The target is RNA polymerase subunit sigma-70 from Planctomycetota.

Target sequence: MSEDRQLLKALQRGENAVWRQVYLEYKDDLLTVACSLVGDIDTAEDCLQEIFVSLASDGCKIRSNLKGYLLSCVVNRARRHLRRRYAQSNCQVNMRSRVSTPRHDASDPVNVLVRNDQIQMVTRALEKLPLEQREIVVLRLQGDMKFHQIAAMLDISLNTAQSRYRYGMEKLRQLLSKKEAI

Starting minibinder: PSEREYRRAIREFVQLIMLIFILGMDAGDGNPEAVLKEMREVIEAFRKENGLDPEWLEDEFERYKELVFDQ

Computed backbone of the complex, before any changes:
């Protein structure tokens, strides 16, 4: 909180070098959210690079809540990427989900292989959510945002944000628990 | 551990915490104490694997405690 305020003051003074410090401070949270929205770490890294290049060149009009602003940039870039992916799939006969292959070594313990399997289950479940529900769930759980903040960011009502969250969470629970019946 | 490997580890850690929360916080049958206990074990394991300070563990656990009780 106090570091966020100091960074915001430096940004308002036009200190461009501070964008590197902002990146280092928030990159992990932003990358996690981006990856959960787009389903691919390389694309998520591209989104972050594009955001910070744009902010460094165009400047910033932030008055408060630097993290929330950066998360809104992530959502907008993720939406743009997903729109491009959908448009490209309309030009092809077969649609294939692109999932990063988990890396594992032959020497890895069995626990490492099980953990990777669980992580892939979460990624696949998130990809099955409608984007509108996925955004709320990811912003709430990984972005650490309250519903009123999410509603303001996405320009939707509080009730809509809460409803999308409930539907998204219910679908995720079904996909990740007992809905594995053959 | 490289910066790239650490960033991957963070992402995987967050996904595992999310899994615990989703499966443990059923709308009518959630057990917040059990969920938090499992989360704390995962946070502690991640801290030790990555050489993070004990203060990091307490900050991270407080973040998820607030999530679990903020319905």
């Amino acid at each position: 909180m106090s570091e966020d305020r100091q960074l915001l003051k430096a940004l308002q003074r036009g200190e461009n070098a501070v964008w590197r410090q902002v990146y280092l401070e928030y990159k992990d949270d932003l990358l996690t959210v981006a990856c959960s929205l787009v389903g691919d770490i390389d694309t998520a890294e591209d989104c972050l690079q594009e955001i910070f290049v744009s902010l460094a060149s165009d400047g910033c009009k932030i008055r408060s809540n630097l993290k929330g602003y950066l998360l809104s940039c992530v959502v907008n870039r993720a939406r743009r990427h997903l729109r491009r992916r959908y448009a490209q799939s309309n030009c092809q006969v077969n649609m294939r989900s692109r999932v990063s292959t988990p890396r594992h070594d032959a020497s890895d313990p069995v626990n490492v292989l099980v953990r990777n399997d669980q992580i892939q289950m979460v990624t696949r479940a998130l990809e099955k959510l409608p984007l509108e529900q996925r955004e709320i769930v990811v912003l709430r759980l990984q972005g650490d945002m309250k519903f009123h903040q999410i509603a303001a960011m996405l320009d939707i009502s509080l009730n809509t944000a809460q409803s999308r969250y409930r539907y998204g969470m219910e679908k995720l629970r079904q996909l990740l628990s007992k809905k594995e019946a053959i | 551990p490289s910066e790239r490997e650490y960033r991957r580890a963070i992402r995987e850690f967050v996904q595992l915490i999310m899994l615990i929360f989703i499966l443990g916080m059923d709308a009518g049958d959630g057990n917040p104490e059990a969920v938090l206990k499992e989360m704390r074990e995962v946070i502690e394991a991640f801290r030790k694997e990555n050489g993070l300070d004990p203060e990091w563990l307490e900050d991270e656990f407080e973040r998820y405690k607030e999530l679990v009780f903020d319905q």

Every structure and binding effect here is computed, not measured.

## Variant 1

Q: Does mutating the binder's arginine 8 to asparagine and methionine 18 to isoleucine undermine the baseline, our starting design?

A: Yes, predicted binding collapses, leaving no reliable pose. Arg8 has no stable contact to lose, but Met18 rests against the target's Leu126, Leu141 and Gln142, making it the likelier cause.

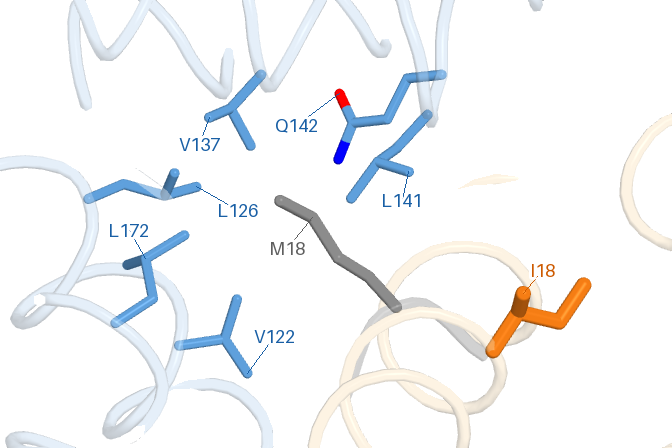
Methionine 18 to isoleucine, overlaid on the baseline pose near target Leu126, Leu141 and Gln142 (old side chain gray, new orange, target blue). Dashes in these pictures mark polar contacts in a single prediction; the text follows the consensus of the predictions, so the two can differ.

## Variant 2

Q: What do arginine 8 to tyrosine and glutamate 12 to arginine do to binding?

A: They sharply weaken predicted binding, and no clear pose emerges. Binder Glu12 lies against the target's Ile119, near its Arg115, so a positive charge may be unwelcome.

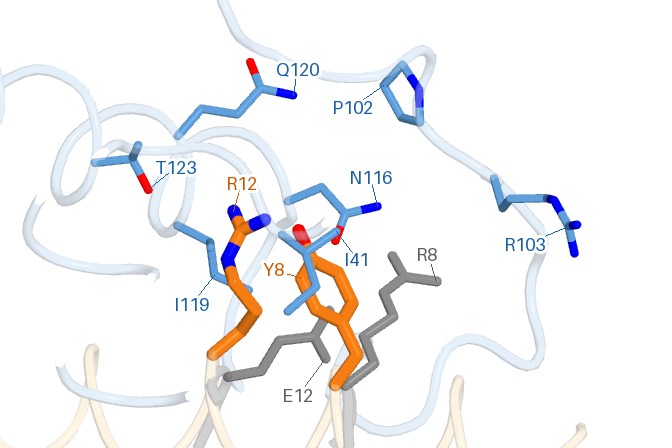
Both mutations, with target Pro102, Arg103 and Ile119.

## Variant 3

Q: Are glutamate 12 to arginine and isoleucine 22 to methionine beneficial, detrimental or neutral?

A: Strongly detrimental in the prediction, with placement uncertain. Binder Ile22 nestles among the target's Met169, Leu172, Arg173 and Leu176. Methionine might fit less snugly, though the recurring charge reversal could also be responsible.

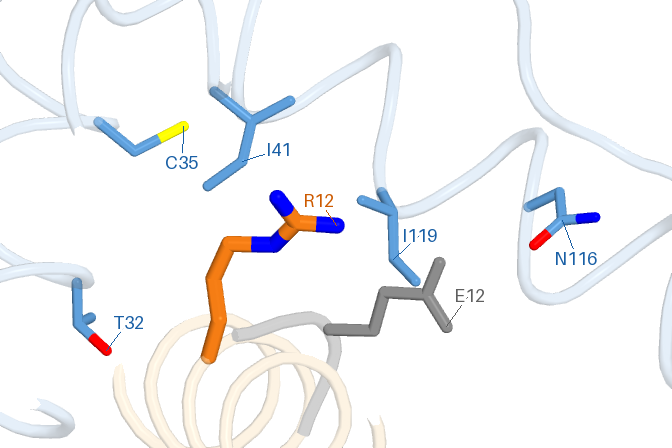
Glutamate 12 to arginine, overlaid on the baseline pose near target Asn116 and Ile119.

## Variant 4

Q: Do glutamate 5 to aspartate, tyrosine 6 to valine, leucine 16 to valine and leucine 67 to proline sacrifice binding strength?

A: Yes, much of the predicted strength goes, along with any dependable pose. In the baseline, binder Leu16 meets target Arg115, and binder Leu67 meets target Leu141. Proline may also disrupt the third helix.

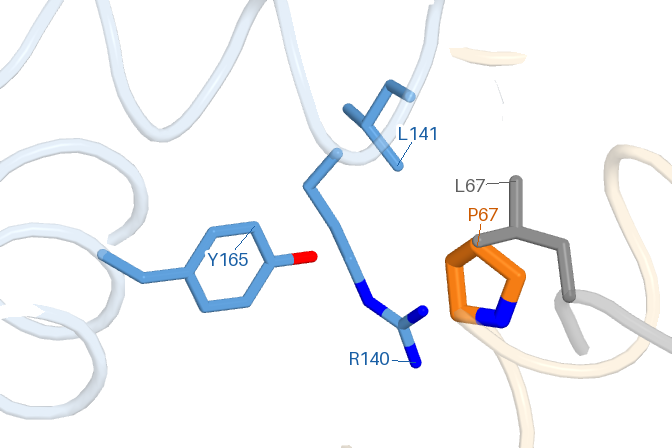
Leucine 67 to proline, with target Arg140, Leu141 and Tyr165.

## Variant 5

Q: Do arginine 7 to isoleucine, glutamate 12 to serine, valine 14 to alanine and glutamine 15 to histidine undermine the baseline?

A: Yes, severely: the predicted complex becomes unreliable. All four are contact positions on the binder's first helix. Isoleucine cannot reproduce Arg7's salt bridge to target Glu45, one of several possible causes.

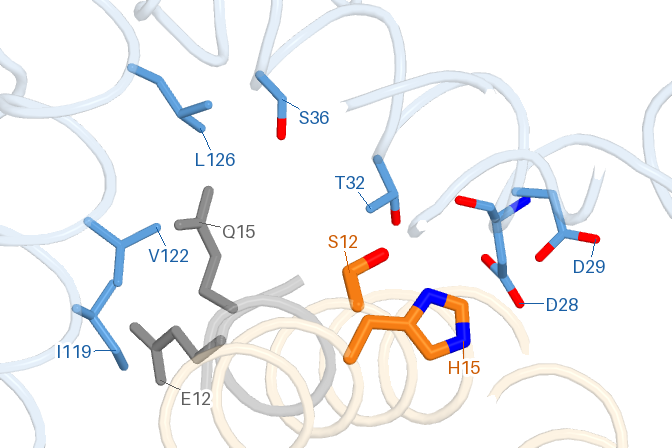
Glutamine 15 to histidine and glutamate 12 to serine, overlaid on the baseline pose near target Ile119 and Val122.

## Variant 6

Q: What does glutamine 15 to leucine do to binding?

A: It strengthens predicted binding and becomes the baseline. Binder Gln15 sits against the target's greasy Ile119 and Val122. Leucine keeps Val122, while neighboring Leu16 picks up target Gln118 and Ile119. Removing a polar amide from this hydrophobic patch probably helps.

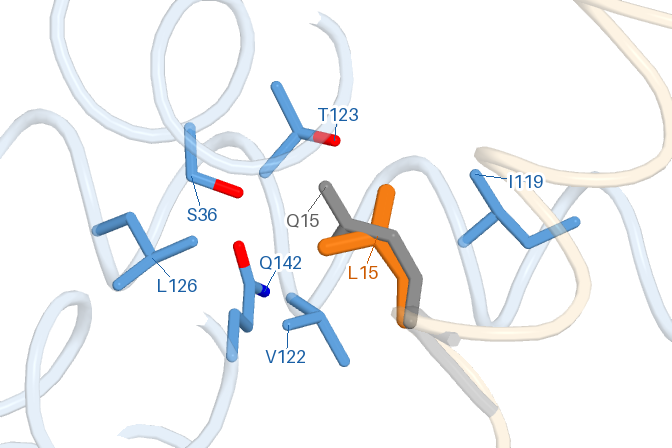
Glutamine 15 to leucine, with target Ile119, Val122 and Leu126.

## Variant 7

Q: Which label fits glutamate 12 to phenylalanine, leucine 19 to lysine, isoleucine 22 to glutamate and leucine 67 to glutamine: beneficial, detrimental or neutral?

A: Highly detrimental, by prediction, with no trustworthy pose. Binder Leu19, Ile22 and Leu67 cover hydrophobic target residues including Val122, Leu176 and Leu141. Burying charged or polar groups there is probably costly.

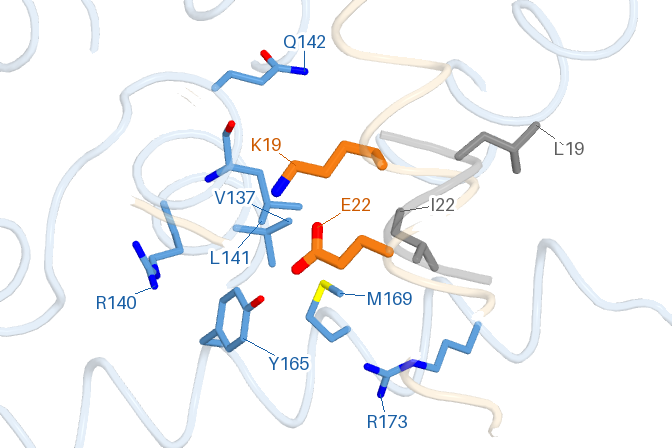
Leucine 19 to lysine and isoleucine 22 to glutamate, overlaid on the baseline pose near target Leu141, Met169 and Arg173.

## Variant 8

Q: Does aspartate 70 to asparagine sacrifice binding strength?

A: No, predicted strength is preserved, and the baseline stays. The binder loses salt bridges to target Arg140 and Lys146 but keeps a backbone hydrogen bond to Arg140, suggesting the charge matters little.

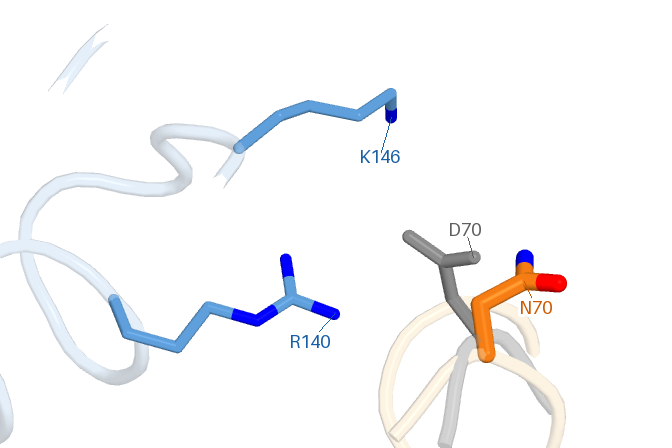
Aspartate 70 to asparagine, with target Arg140 and Lys146.

## Variant 9

Q: Do arginine 7 to lysine and methionine 18 to isoleucine undermine the baseline?

A: Yes, predicted binding plunges and the pose is unresolved. Lysine retains the charge that pairs with target Glu45, so suspicion falls again on binder position 18.

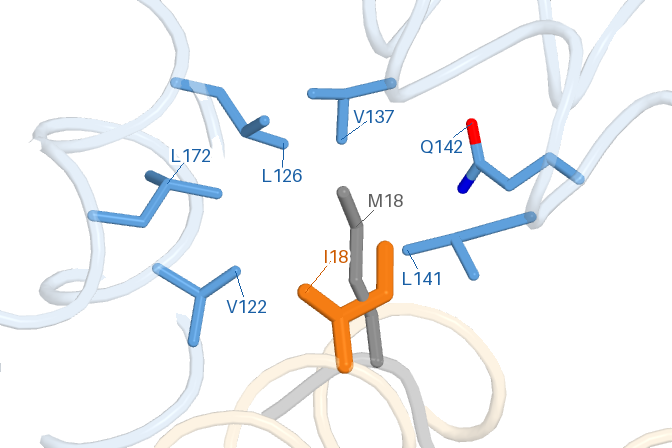
Methionine 18 to isoleucine, with target Leu126 and Leu141.

## Variant 10

Q: What do leucine 15 to valine and glutamine 71 to methionine do to binding?

A: They weaken predicted binding. Binder Val15 touches target Ile119 and Val122, but its neighbor Leu16 loses Ile119. At the binder's tip, a faint contact with target Tyr165 disappears. Valine's shorter reach or poorer helix preference may matter, though neither mutation is tested alone.

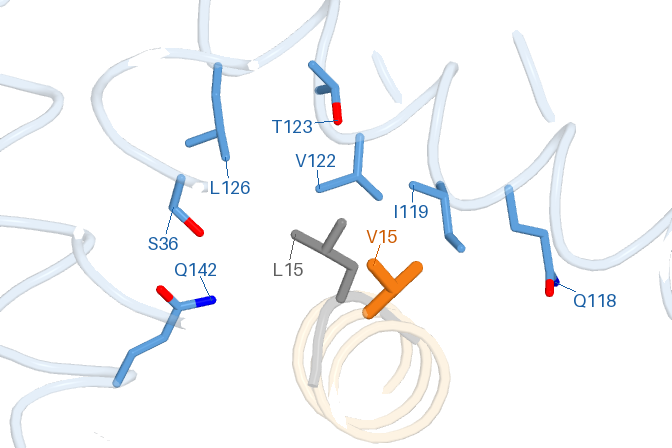
Leucine 15 to valine, with target Ile119 and Val122.

## Variant 11

Q: Is methionine 18 to isoleucine alone beneficial, detrimental or neutral?

A: Strongly detrimental to predicted binding. Binder Met18 reaches target Leu126 and Leu141, whereas isoleucine meets only Gln142. A long, flexible side chain seems necessary, and this mutation could account for variants 1 and 9.

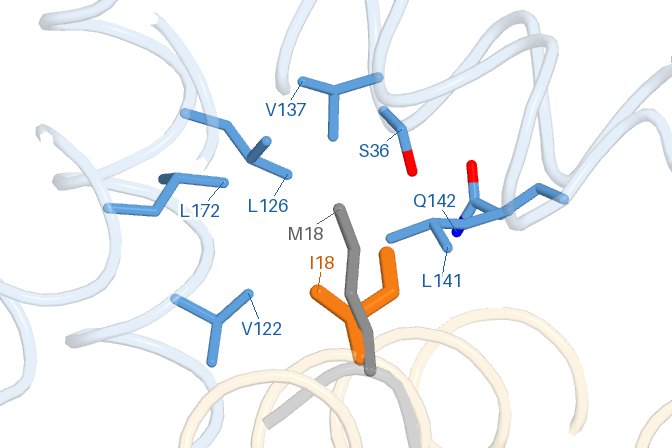
Methionine 18 to isoleucine, with target Leu126, Leu141 and Gln142.

## Variant 12

Q: Does phenylalanine 21 to tyrosine sacrifice binding strength?

A: Yes, predicted strength drops steeply. The ring still touches target Leu141 and Met169, but the binder shifts, and its Asp70 loses bonds to target Arg140 and Lys146. The added hydroxyl probably fits this nonpolar site poorly.

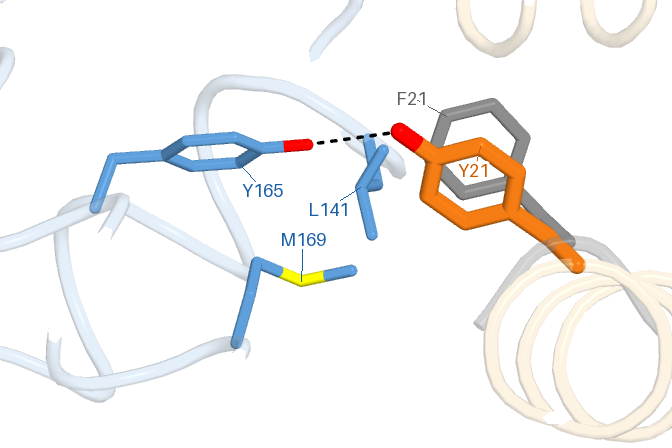
Phenylalanine 21 to tyrosine, with target Leu141, Tyr165 and Met169.

## Variant 13

Q: Do glutamate 3 to aspartate, arginine 11 to glutamate, aspartate 26 to asparagine and arginine 63 to threonine undermine the baseline?

A: Yes, predicted binding is far weaker, with no settled pose. The mutations endanger binder Glu3's salt bridge to target Lys27 and binder Arg63's to target Asp29, and put an acid beside target Cys35. Their effects cannot be separated.

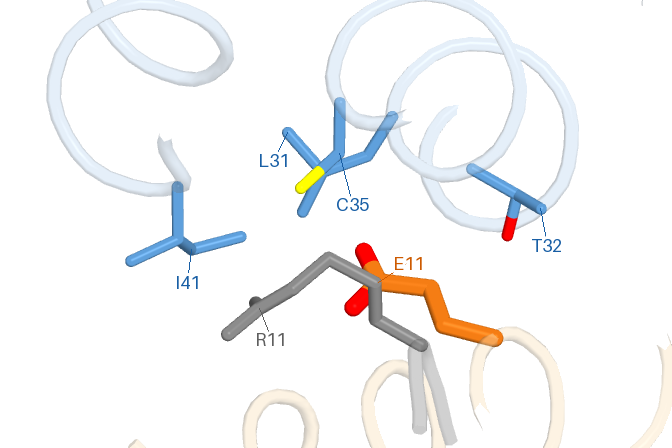
Arginine 11 to glutamate, with target Cys35 and Ile41.

## Variant 14

Q: What do arginine 7 to lysine and alanine 45 to tyrosine do to binding?

A: Together they strengthen predicted binding and are carried forward. Binder Lys7 keeps the contact with target Leu31 and the salt bridge to target Glu45. On the binder's second helix, Tyr45 reaches target Arg115, which alanine could not. Binder Tyr6 also gains a hydrogen bond to target Asp28, so credit is hard to assign.

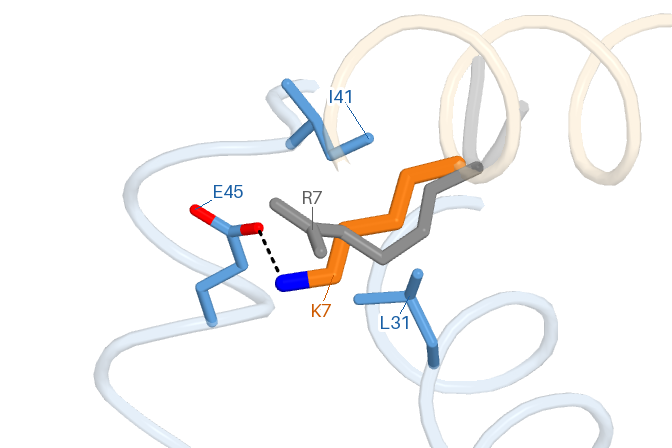
Arginine 7 to lysine, with target Leu31, Ile41 and Glu45.

## Variant 15

Q: Are arginine 11 to phenylalanine, valine 14 to glycine, arginine 63 to methionine and glutamate 66 to arginine beneficial, detrimental or neutral?

A: Beneficial in the prediction, and all four join the baseline. Binder Phe11 keeps the contact with target Cys35, while Gly14 trades side-chain packing for a backbone hydrogen bond to target Gln142.

Binder Met63 gives up a salt bridge to target Asp29, but escapes the like charge of target Lys67 and lies against target Gln142 and Asp144. Binder Arg66 forms a new salt bridge with that Asp144. Better charge matching may contribute, but no mutation is isolated.

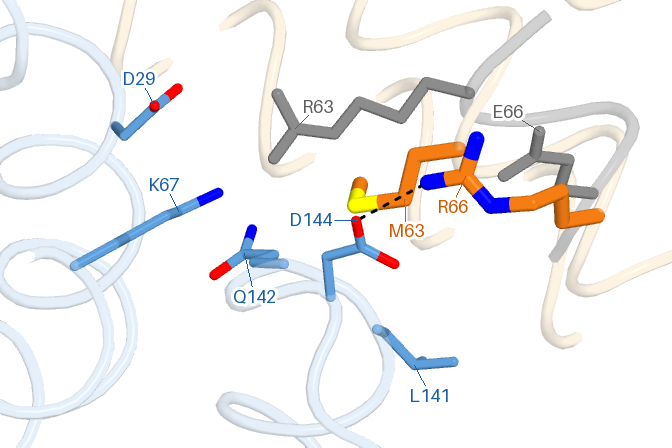
Arginine 63 to methionine and glutamate 66 to arginine, with target Asp29, Lys67, Gln142 and Asp144.

## Variant 16

Q: Does tyrosine 64 to isoleucine sacrifice binding strength?

A: No, predicted strength holds, and the baseline is unchanged. Binder Tyr64's hydrogen bond to the backbone of target Leu141 disappears without replacement, so it seems dispensable.

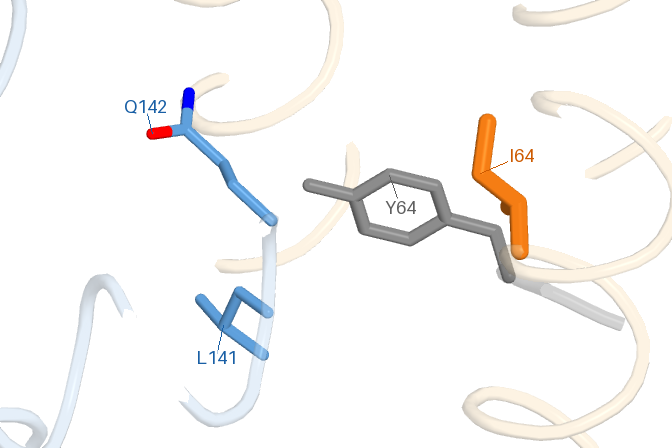
Tyrosine 64 to isoleucine, with target Leu141 and Gln142.

## What the target wants

The best design is variant 15, which includes the mutations from variants 6 and 14 and is predicted to bind far better than the start.

Final sequence: PSEREYKRAIFEFGLLIMLIFILGMDAGDGNPEAVLKEMREVIEYFRKENGLDPEWLEDEFEMYKRLVFDQ

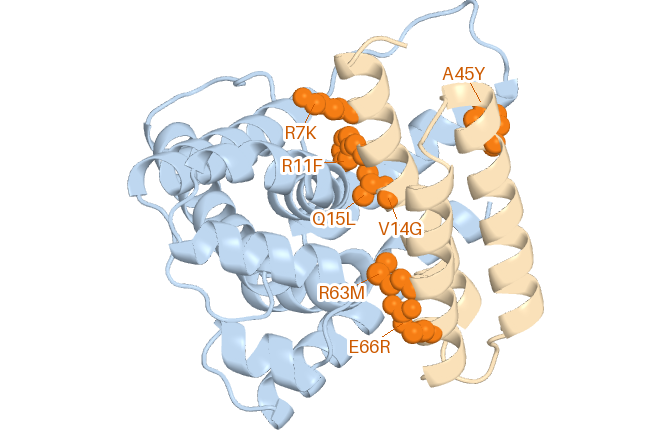
The final complex, with the target pale blue, the binder pale orange and mutated side chains as orange spheres.

The predictions favor a hydrophobic face on the binder's first helix: Leu15 against target Val122, a long Met18 reaching target Leu126, and Phe21 against target Leu141 and Met169. Binder Leu19 and Ile22 extend that face to target Leu176.

Around it, the best design pairs binder Lys7, Glu12 and Arg66 with target Glu45, Arg115 and Asp144, respectively. It also has aromatics at binder positions 11 and 45, glycine at 14 and methionine at 63, all introduced in combinations. Binder Asp70's charge and Tyr64's hydrogen bond each look optional.

The clearest things to avoid in the binder are isoleucine at 18 and tyrosine at 21. With less certainty, the predictions also discourage replacing Glu12, putting charges at 19 and 22, and introducing proline at 67.